Mutations in a minibinder against a Venturia aminoglycoside phosphotransferase domain-containing protein

Target sequence: MKSLRGIHMPFMLGGRTFNATGLQFDQNRPVFKLDINYTKFDKFLRFVCRRLSQWLSPTWIQPVLLLLGPRLLLPDTVILKQRVEKDWRTMTAFDNEEKTYTMYQRLQGSLMPYCYGKAFCGTIPALIFSQARGKALLELTSEERVRALPAIQEGYEKLSEVGLVHGDPRLDHVFYDTESKRVMFIDFDLAMPEEGVRASRFTNDGEWYDLRNELLESVNGH

Starting binder sequence: GRRSGVDLLRNLSPAMRALMERLLAERFPGMSPEEIENMIDSLVRDALEDATEGSALVSEEELARQIRDIVARSPDPSQASILLARLFKRIARR

In silico complex, binder last:
Amino acid sequence: MKSLRGIHMPFMLGGRTFNATGLQFDQNRPVFKLDINYTKFDKFLRFVCRRLSQWLSPTWIQPVLLLLGPRLLLPDTVILKQRVEKDWRTMTAFDNEEKTYTMYQRLQGSLMPYCYGKAFCGTIPALIFSQARGKALLELTSEERVRALPAIQEGYEKLSEVGLVHGDPRLDHVFYDTESKRVMFIDFDLAMPEEGVRASRFTNDGEWYDLRNELLESVNGH
Amino acid sequence: GRRSGVDLLRNLSPAMRALMERLLAERFPGMSPEEIENMIDSLVRDALEDATEGSALVSEEELARQIRDIVARSPDPSQASILLARLFKRIARR
């Protein structure tokens, strides 16, 4: 018995069309969690390449991965975030997020999700991301929120080390993974590097303080 | 006097809007008046959508000063819009 049906949402990435199904997180935001429907052939290639990578040097596998492209690199589940095309400001925010992920590639997989590139849903541009590990701070219990505080602070310290300011601190933009005890930030559309180590630390300390206070207000509300 | 940031944004005074329009037009002569108007409307709307209960108290003079600083130090309209969006979102929260 099927409980719910997902929305069919094909997208083009790297010149290839992917068939995917999933759900929109929020009716007001074009952000989707999608399960990619790989063909049997794609599943076979992915299986073979993973088995061969155990026996072959990286130098042999790299050209194959580049040739087959996103078909082999995308996980089974992705986050698709479409450009909001309401006005030039919302389109600029999308471009800024793409730029931020490109500029800070070494943070991908740790402080930010992997960005697999710019895709298209018909004519609408989108960015494809890995799923952030853990739960959003908004979803944490009071006990989990207190436990997460050192990790959140460490996250902001690491952002300061590279001069990046997130710009939009919210309980639904930070994820805490209880297993790794680390955080991951999402939604970098207002992010910007700040010149000078002291300037970025000052701004990030303010964001950390605001987020901590918001997080603890919900704890103290009991 | 000081007012809540949400109240200031909902009832953006004609003087504040004129200030923003003048500063942006002077700093970024390539922007049309329509683009500037749409930018201001978008910034206000976006911040109010994310507004929280009990937003910070801000004076109009302080807000004007921060807007002047942001526009003056921004090299292009894209960076100005990002920094102004941060400012408006911040004053719409506690």
């Amino acid at each position: 018995m099927k409980s719910l049906r997902g929305i069919h949402m094909p997208f083009m990435l790297g010149g290839r069309t992917f068939n995917a199904t999933g759900l929109q997180f929020d009716q007001n935001r074009p952000v989707f969690k999608l399960d990619i429907n790989y063909t049997k052939f794609d599943k076979f290639l992915r299986f073979v390449c993973r088995r061969l990578s155990q026996w072959l040097s990286p130098t042999w596998i790299q050209p194959v991965l580049l040739l087959l492209g996103p078909r082999l690199l995308l996980p089974d589940t992705v986050i698709l975030k479409q450009r909001v095309e309401k006005d030039w400001r919302t389109m600029t925010a999308f471009d800024n997020e793409e730029k931020t992920y490109t500029m800070y590639q070494r943070l991908q997989g740790s402080l930010m999700p992997y960005c697999y590139g710019k895709a298209f849903c018909g004519t609408i541009p989108a960015l494809i991301f890995s799923q952030a590990r853990g739960k959003a701070l908004l979803e944490l219990t009071s006990e989990e929120r207190v436990r997460a505080l050192p990790a959140i602070q460490e996250g902001y310290e690491k952002l300061s080390e590279v001069g990046l300011v997130h710009g939009d601190p919210r309980l639904d933009h930070v994820f805490y993974d209880t297993e790794s005890k680390r955080v991951m930030f999402i939604d970098f559309d207002l992010a910007m590097p700040e010149e000078g180590v002291r300037a970025s630390r000052f701004t990030n300390d303010g964001e950390w303080y605001d987020l901590r206070n918001e997080l603890l207000e919900s704890v103290n509300g009991h | 006097g000081r007012r809540s940031g949400v109240d200031l944004l909902r009832n953006l005074s004609p003087a504040m809007r004129a200030l923003m329009e003048r500063l942006l037009a002077e700093r970024f002569p390539g922007m049309s008046p329509e683009e500037i108007e749409n930018m201001i409307d978008s910034l206000v709307r976006d911040a109010l959508e994310d507004a929280t209960e009990g937003s910070a108290l801000v004076s109009e003079e302080e807000l004007a000063r921060q807007i002047r600083d942001i526009v003056a130090r921004s090299p292009d309209p894209s960076q100005a819009s990002i920094l102004l969006a941060r400012l408006f979102k911040r004053i719409a929260r506690r």

All structures and binding effects described here are computational predictions, not measurements.

Step 1. With Gln79→Glu and Arg90→Pro, both in the binder's helix 5, predicted binding suffers. Residue 79 still packs against target Met192, and residue 90 has no stable contact in either form. However, binder Lys89 loses target Leu190, and binder Arg94 loses its packing and salt bridge with target Glu217. Proline may distort the end of the helix, though neither mutation is tested alone. The starting design remains the parent sequence.

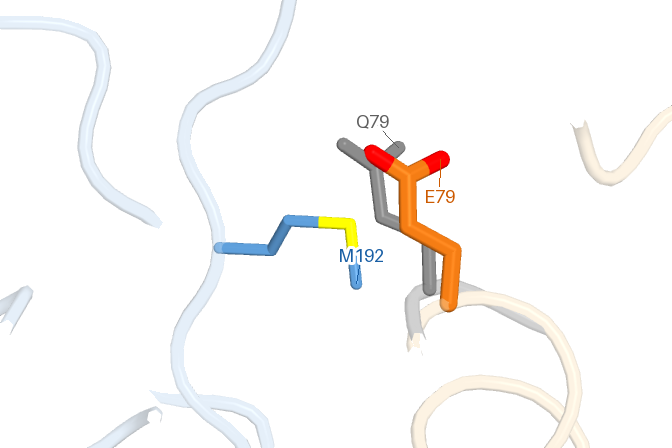
Gln79→Glu beside target Met192, with the old side chain gray, the new one orange and target residues blue. In every panel, a dashed line is a polar contact in that particular model; only those that persist from model to model count as bonds in the text.

Step 2. The expected effect of Leu43→Ile on affinity is strongly detrimental. Leu43, in helix 3, packs against target Arg89, whereas the variant cannot be placed reliably on the target. Isoleucine is equally hydrophobic but branches nearer the backbone, so shape probably matters here. Leucine is retained.

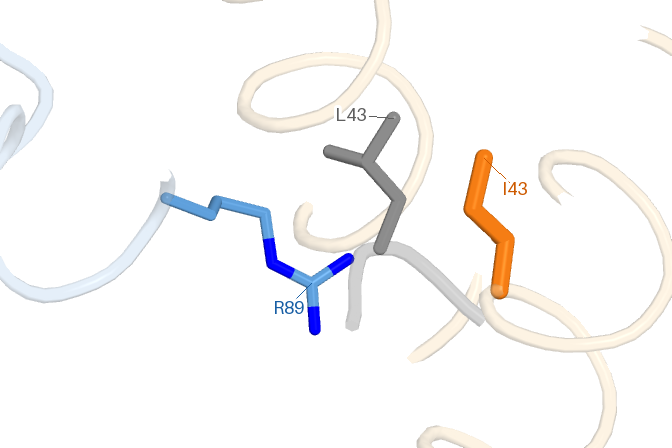
Leu43→Ile beside target Arg89.

Step 3. The variant with Asp46→Ala and Ala85→Gly probably binds far less strongly and is discarded. In the parent, Asp46 of helix 3 packs and forms a salt bridge with target Arg89, while Ala85 of helix 5 rests on target Leu190. No dependable complex emerges for the variant. Both mutations remove contacting atoms, and glycine can destabilize a helix, so either could be responsible.

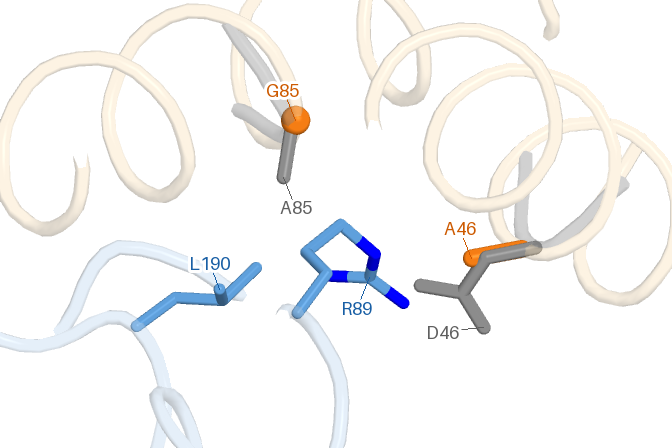
Asp46→Ala and Ala85→Gly overlaid on the parent pose, with target Arg89 and Leu190.

Step 4. Against the parent sequence, Ala85→Lys with Arg90→Tyr likely loses on binding by a wide margin. The variant's position on the target is uncertain. Since Arg90 has no stable contact to lose, suspicion falls on the long, charged lysine replacing a methyl group against target Leu190, although tyrosine may contribute. Neither is kept.

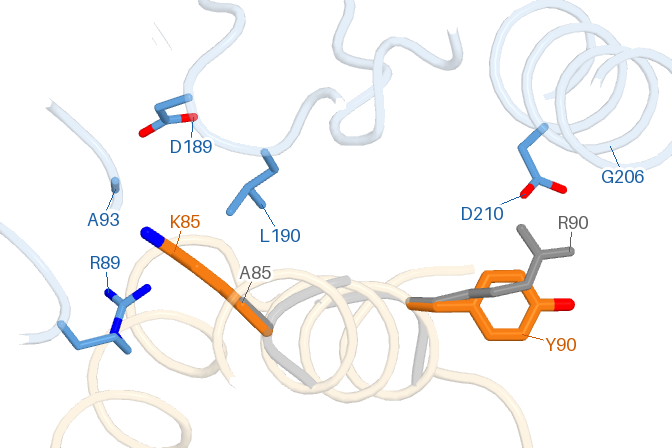
Ala85→Lys and Arg90→Tyr overlaid on the parent pose, with nearby target residues including Arg89, Asp189 and Leu190.

Step 5. With Ser78→Arg and Gln79→Phe, the modelled grip on the target is much looser than before. In the parent's helix 5, Ser78 grazes target Trp88 and Thr92, and Gln79 lies against target Met192. The bulkier pair may crowd this surface, but there is no reliable bound structure in which to check. The parent stands.

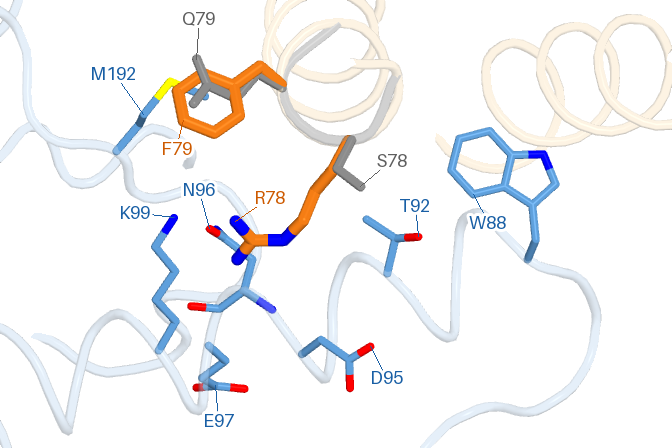
Ser78→Arg and Gln79→Phe overlaid on the parent pose, with target residues including Trp88, Thr92 and Met192.

Step 6. Arg93→Met greatly impairs predicted binding. Arg93, in the binder's C-terminal tail, forms a salt bridge with target Asp168, hydrogen-bonds to the backbone of target Pro169 and packs against target Arg170 despite their like charges. Methionine can supply neither polar interaction, which plausibly explains why no well-defined complex is found. Arginine stays.

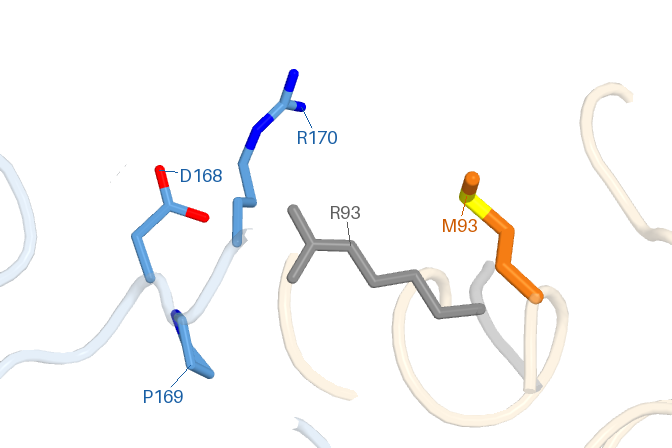
Arg93→Met with target Asp168, Pro169 and Arg170.

Step 7. With Asp46→Ile, computed binding is essentially unaffected. Isoleucine keeps the packing against target Arg89 but gives up the salt bridge. Binder Ser42 loses its hydrogen bonds to target Asp87 and Arg89, and binder Leu43 also leaves that arginine. In exchange, binder Glu35 packs on target Trp88, while binder Asn38 packs on target Asp87 and hydrogen-bonds to the tryptophan's backbone. These gains may offset the losses, making the charge at position 46 dispensable. The parent keeps Asp46.

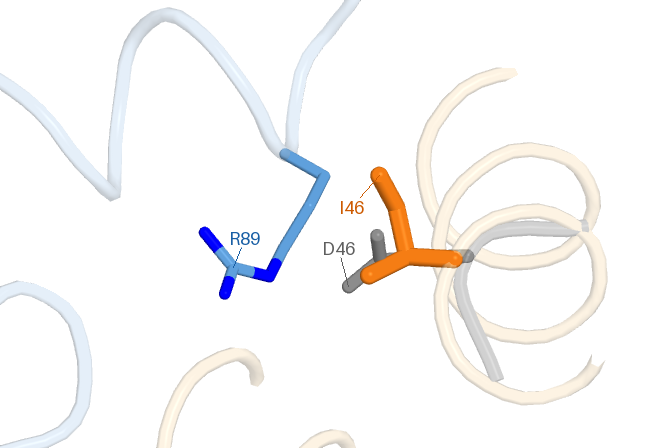
Asp46→Ile beside target Arg89.

Step 8. The expected effect of Ser81→Thr with Lys89→Trp on affinity is severely detrimental, and both are dropped. In the parent's helix 5, Ser81 packs on target Trp88, while Lys89 pairs with target Asp168 and lies along target Leu190. The variant has no trustworthy placement. Lost charge at 89 or added bulk at either position could account for this.

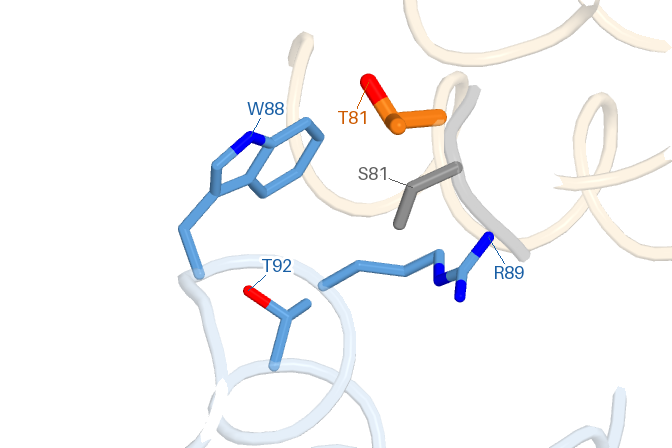
Ser81→Thr with target Trp88, Arg89 and Thr92.

Step 9. The variant with Arg90→Met and Arg94→Gln probably binds much less strongly. Position 90 still has no lasting contact, and the terminal Gln94 loses the packing and salt bridge that arginine makes with target Glu217. Binder Ser42 trades its earlier hydrogen bonds for packing on target Asp87 and a bond to the backbone of target Arg89. Binder Leu43 loses that arginine, and binder Ile82 gains target Thr92. Removing positive charge near an acidic residue is a plausible cause, but the mutations cannot be judged separately. Both arginines remain.

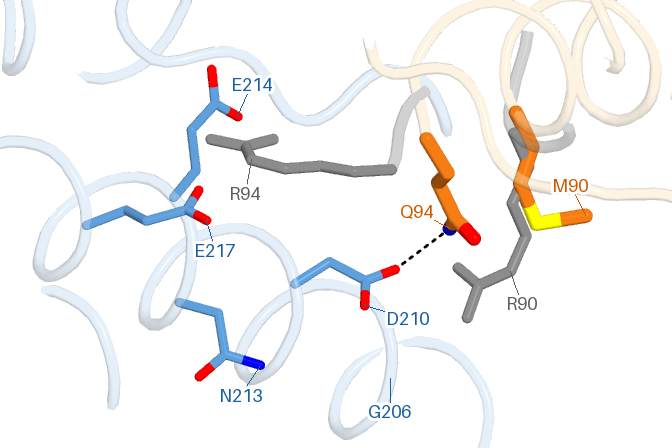
Arg90→Met and Arg94→Gln with target residues including Asp210, Glu214 and Glu217.

Step 10. Against the parent sequence, Arg45→Phe with Leu83→Phe likely loses heavily on binding. Arg45, in helix 3, forms a salt bridge with target Asp87 while lying near the like-charged target Lys86. Leu83, in helix 5, packs on target Met192. A rigid ring may fit poorly at either site, but the bound arrangement is too uncertain to say which. The pair is rejected.

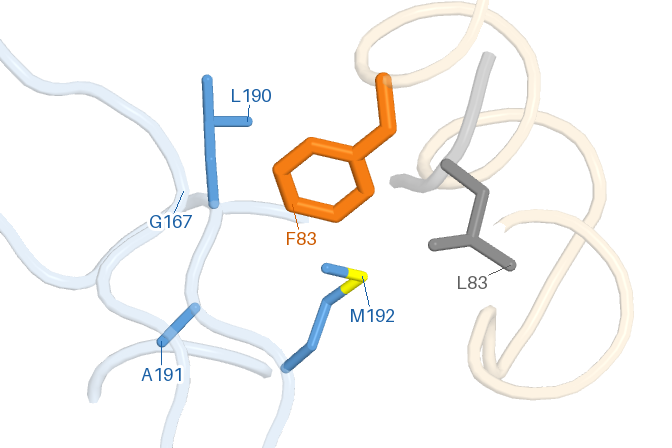
Leu83→Phe with target Gly167, Leu190, Ala191 and Met192.

Step 11. With Glu35→Gln and Arg45→Thr, both in helix 3, the modelled grip is tighter than before. Residue 35, previously without a stable contact, now brushes target Trp88. Thr45 gives up the salt bridge to target Asp87 and only grazes target Lys86, while binder Asp50 gains packing on target Arg170. Relief of repulsion from Lys86 may outweigh the lost ion pair, although Gln35 may also help. This variant becomes the parent sequence.

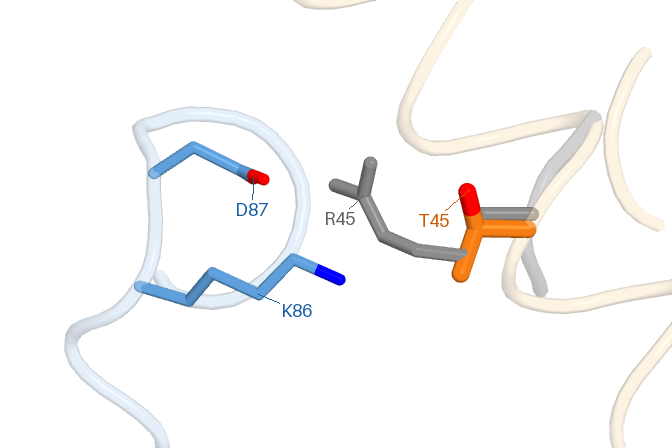
Arg45→Thr with target Lys86 and Asp87.

Step 12. Pro77→Trp with Ser81→Trp sharply impairs predicted binding. In the new parent, Pro77 just reaches target Trp88 and Ser81 packs on target Arg89. Trp77 now packs on Trp88, and Trp81 spreads over target Trp88, Arg89, Thr92, Ala93 and Leu190. Yet binder Met31 loses target Trp88, and binder Ser42 loses its hydrogen bonds to target Asp87 and Arg89. The large rings on helix 5 appear to gain contact at the expense of more useful interactions, and neither is kept.

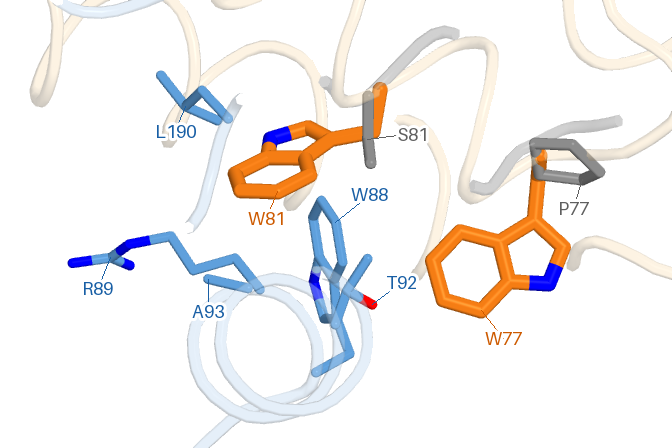
Pro77→Trp and Ser81→Trp with target Trp88, Arg89, Thr92, Ala93 and Leu190.

Step 13. With Ala85→Asp, computed binding suffers badly. Alanine's contact with target Leu190 gives way to a complex that cannot be modelled with confidence. Burying a carboxylate against leucine is probably costly. Together with the glycine and lysine variants, each of which carries another mutation, this suggests a site for a small nonpolar side chain. Ala85 is retained.

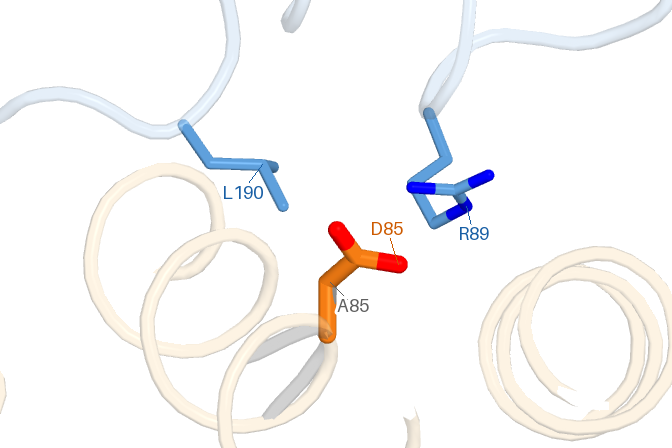
Ala85→Asp overlaid on the parent pose, with target Arg89 and Leu190.

Step 14. The expected effect of Gln35→Glu with Gln79→Glu on affinity is detrimental. Residue 35 still brushes target Trp88, and residue 79 still packs on target Met192. Elsewhere, binder Met31 loses target Trp88, and both the hydrogen bond from binder Ser42 and the packing of binder Ser81 on target Arg89 disappear. Glu79 also features in step 1, hinting that a neutral residue suits this position, but the direct contacts do not explain the decline. Both glutamines stay.

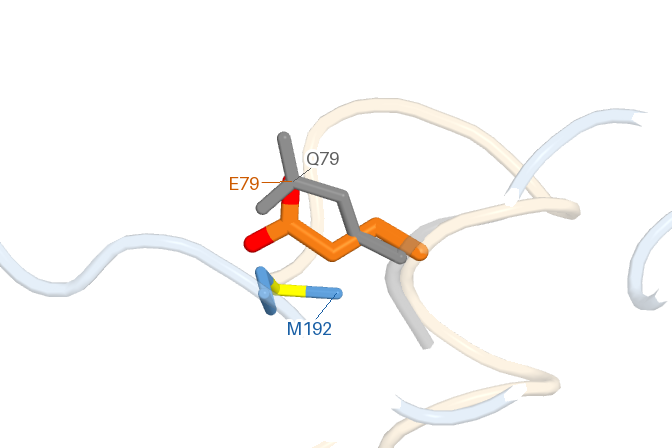
Gln79→Glu beside target Met192.

Step 15. The Ser42→Lys variant probably binds far less strongly and is set aside. Ser42, in helix 3, hydrogen-bonds to target Asp87 and Arg89 and packs against the latter. With lysine, no convincing binding mode is found. The longer chain likely cannot reproduce these close hydrogen bonds, and it may bring positive charge too near the arginine.

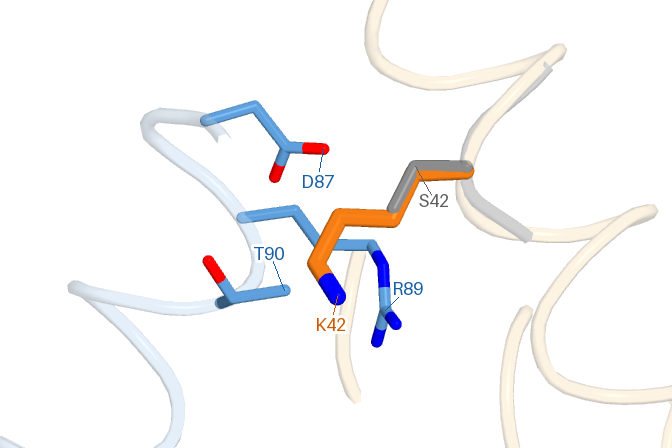
Ser42→Lys overlaid on the parent pose, with target Asp87, Arg89 and Thr90.

Step 16. Against the parent sequence, Met39→Leu likely wins on binding. Met39, in helix 3, packs on target Trp88, whereas leucine reaches both Trp88 and Arg89. Binder Ser81 loses its contact with that arginine. The branched, less flexible leucine may fit better against the indole ring and the aliphatic part of the arginine. The mutation is carried forward.

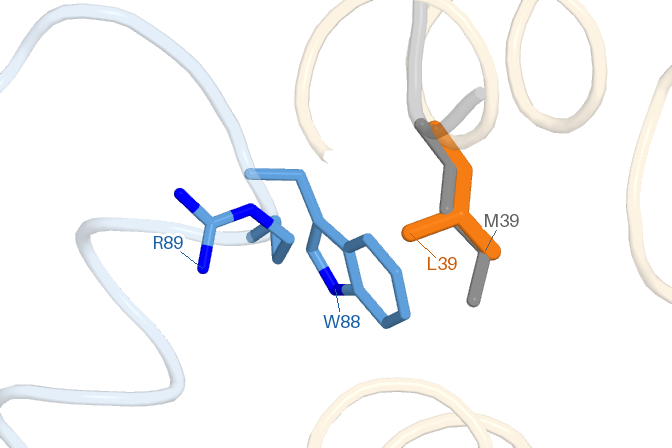
Met39→Leu with target Trp88 and Arg89.

The best design carries Glu35→Gln, Met39→Leu and Arg45→Thr. It has a confidently modelled interface and is predicted to bind far better than the starting design.

Final binder sequence: GRRSGVDLLRNLSPAMRALMERLLAERFPGMSPEQIENLIDSLVTDALEDATEGSALVSEEELARQIRDIVARSPDPSQASILLARLFKRIARR

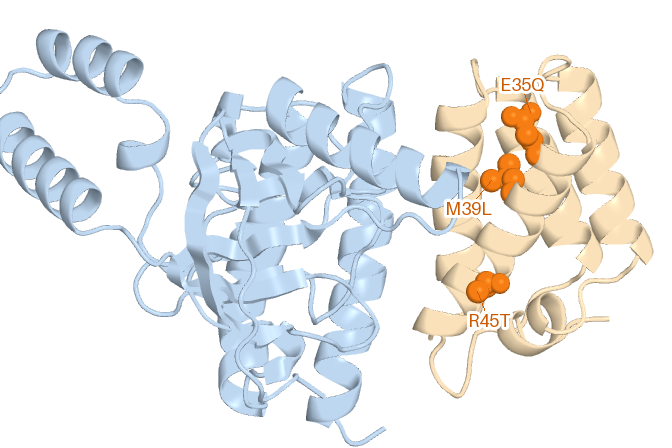
The final complex, with the target pale blue, the binder pale orange and side chains that differ from the start shown as orange spheres.

Around target Trp88 and Arg89, the predictions favor close packing from binder Met31, Leu39, Leu43, Pro77 and Ser81, with a small hydrogen-bonding serine at 42 that also reaches target Asp87. Binder Asp46 pairs with target Arg89, although isoleucine does about as well. A neutral threonine appears to suit position 45, near target Lys86.

Around target Leu190 and Met192, the predictions favor hydrophobic Ile82 and Leu83, a small Ala85 and probably a neutral Gln79 on the binder, with Lys89 lying along the leucine. Complementary charges complete the modelled interface. Binder Asp50 pairs with target Arg170, binder Arg86 with target Glu194 and binder Arg93 with target Glu214, and these binder arginines also hydrogen-bond to the target backbone at Leu190 and Pro169, respectively.

The clearest substitutions to avoid, according to the predictions, are lysine at 42, isoleucine at 43, aspartate at 85 and methionine at 93. Paired mutations also caution against bulky aromatics along the contact face of helix 5 and against replacing Arg90 and Arg94 together.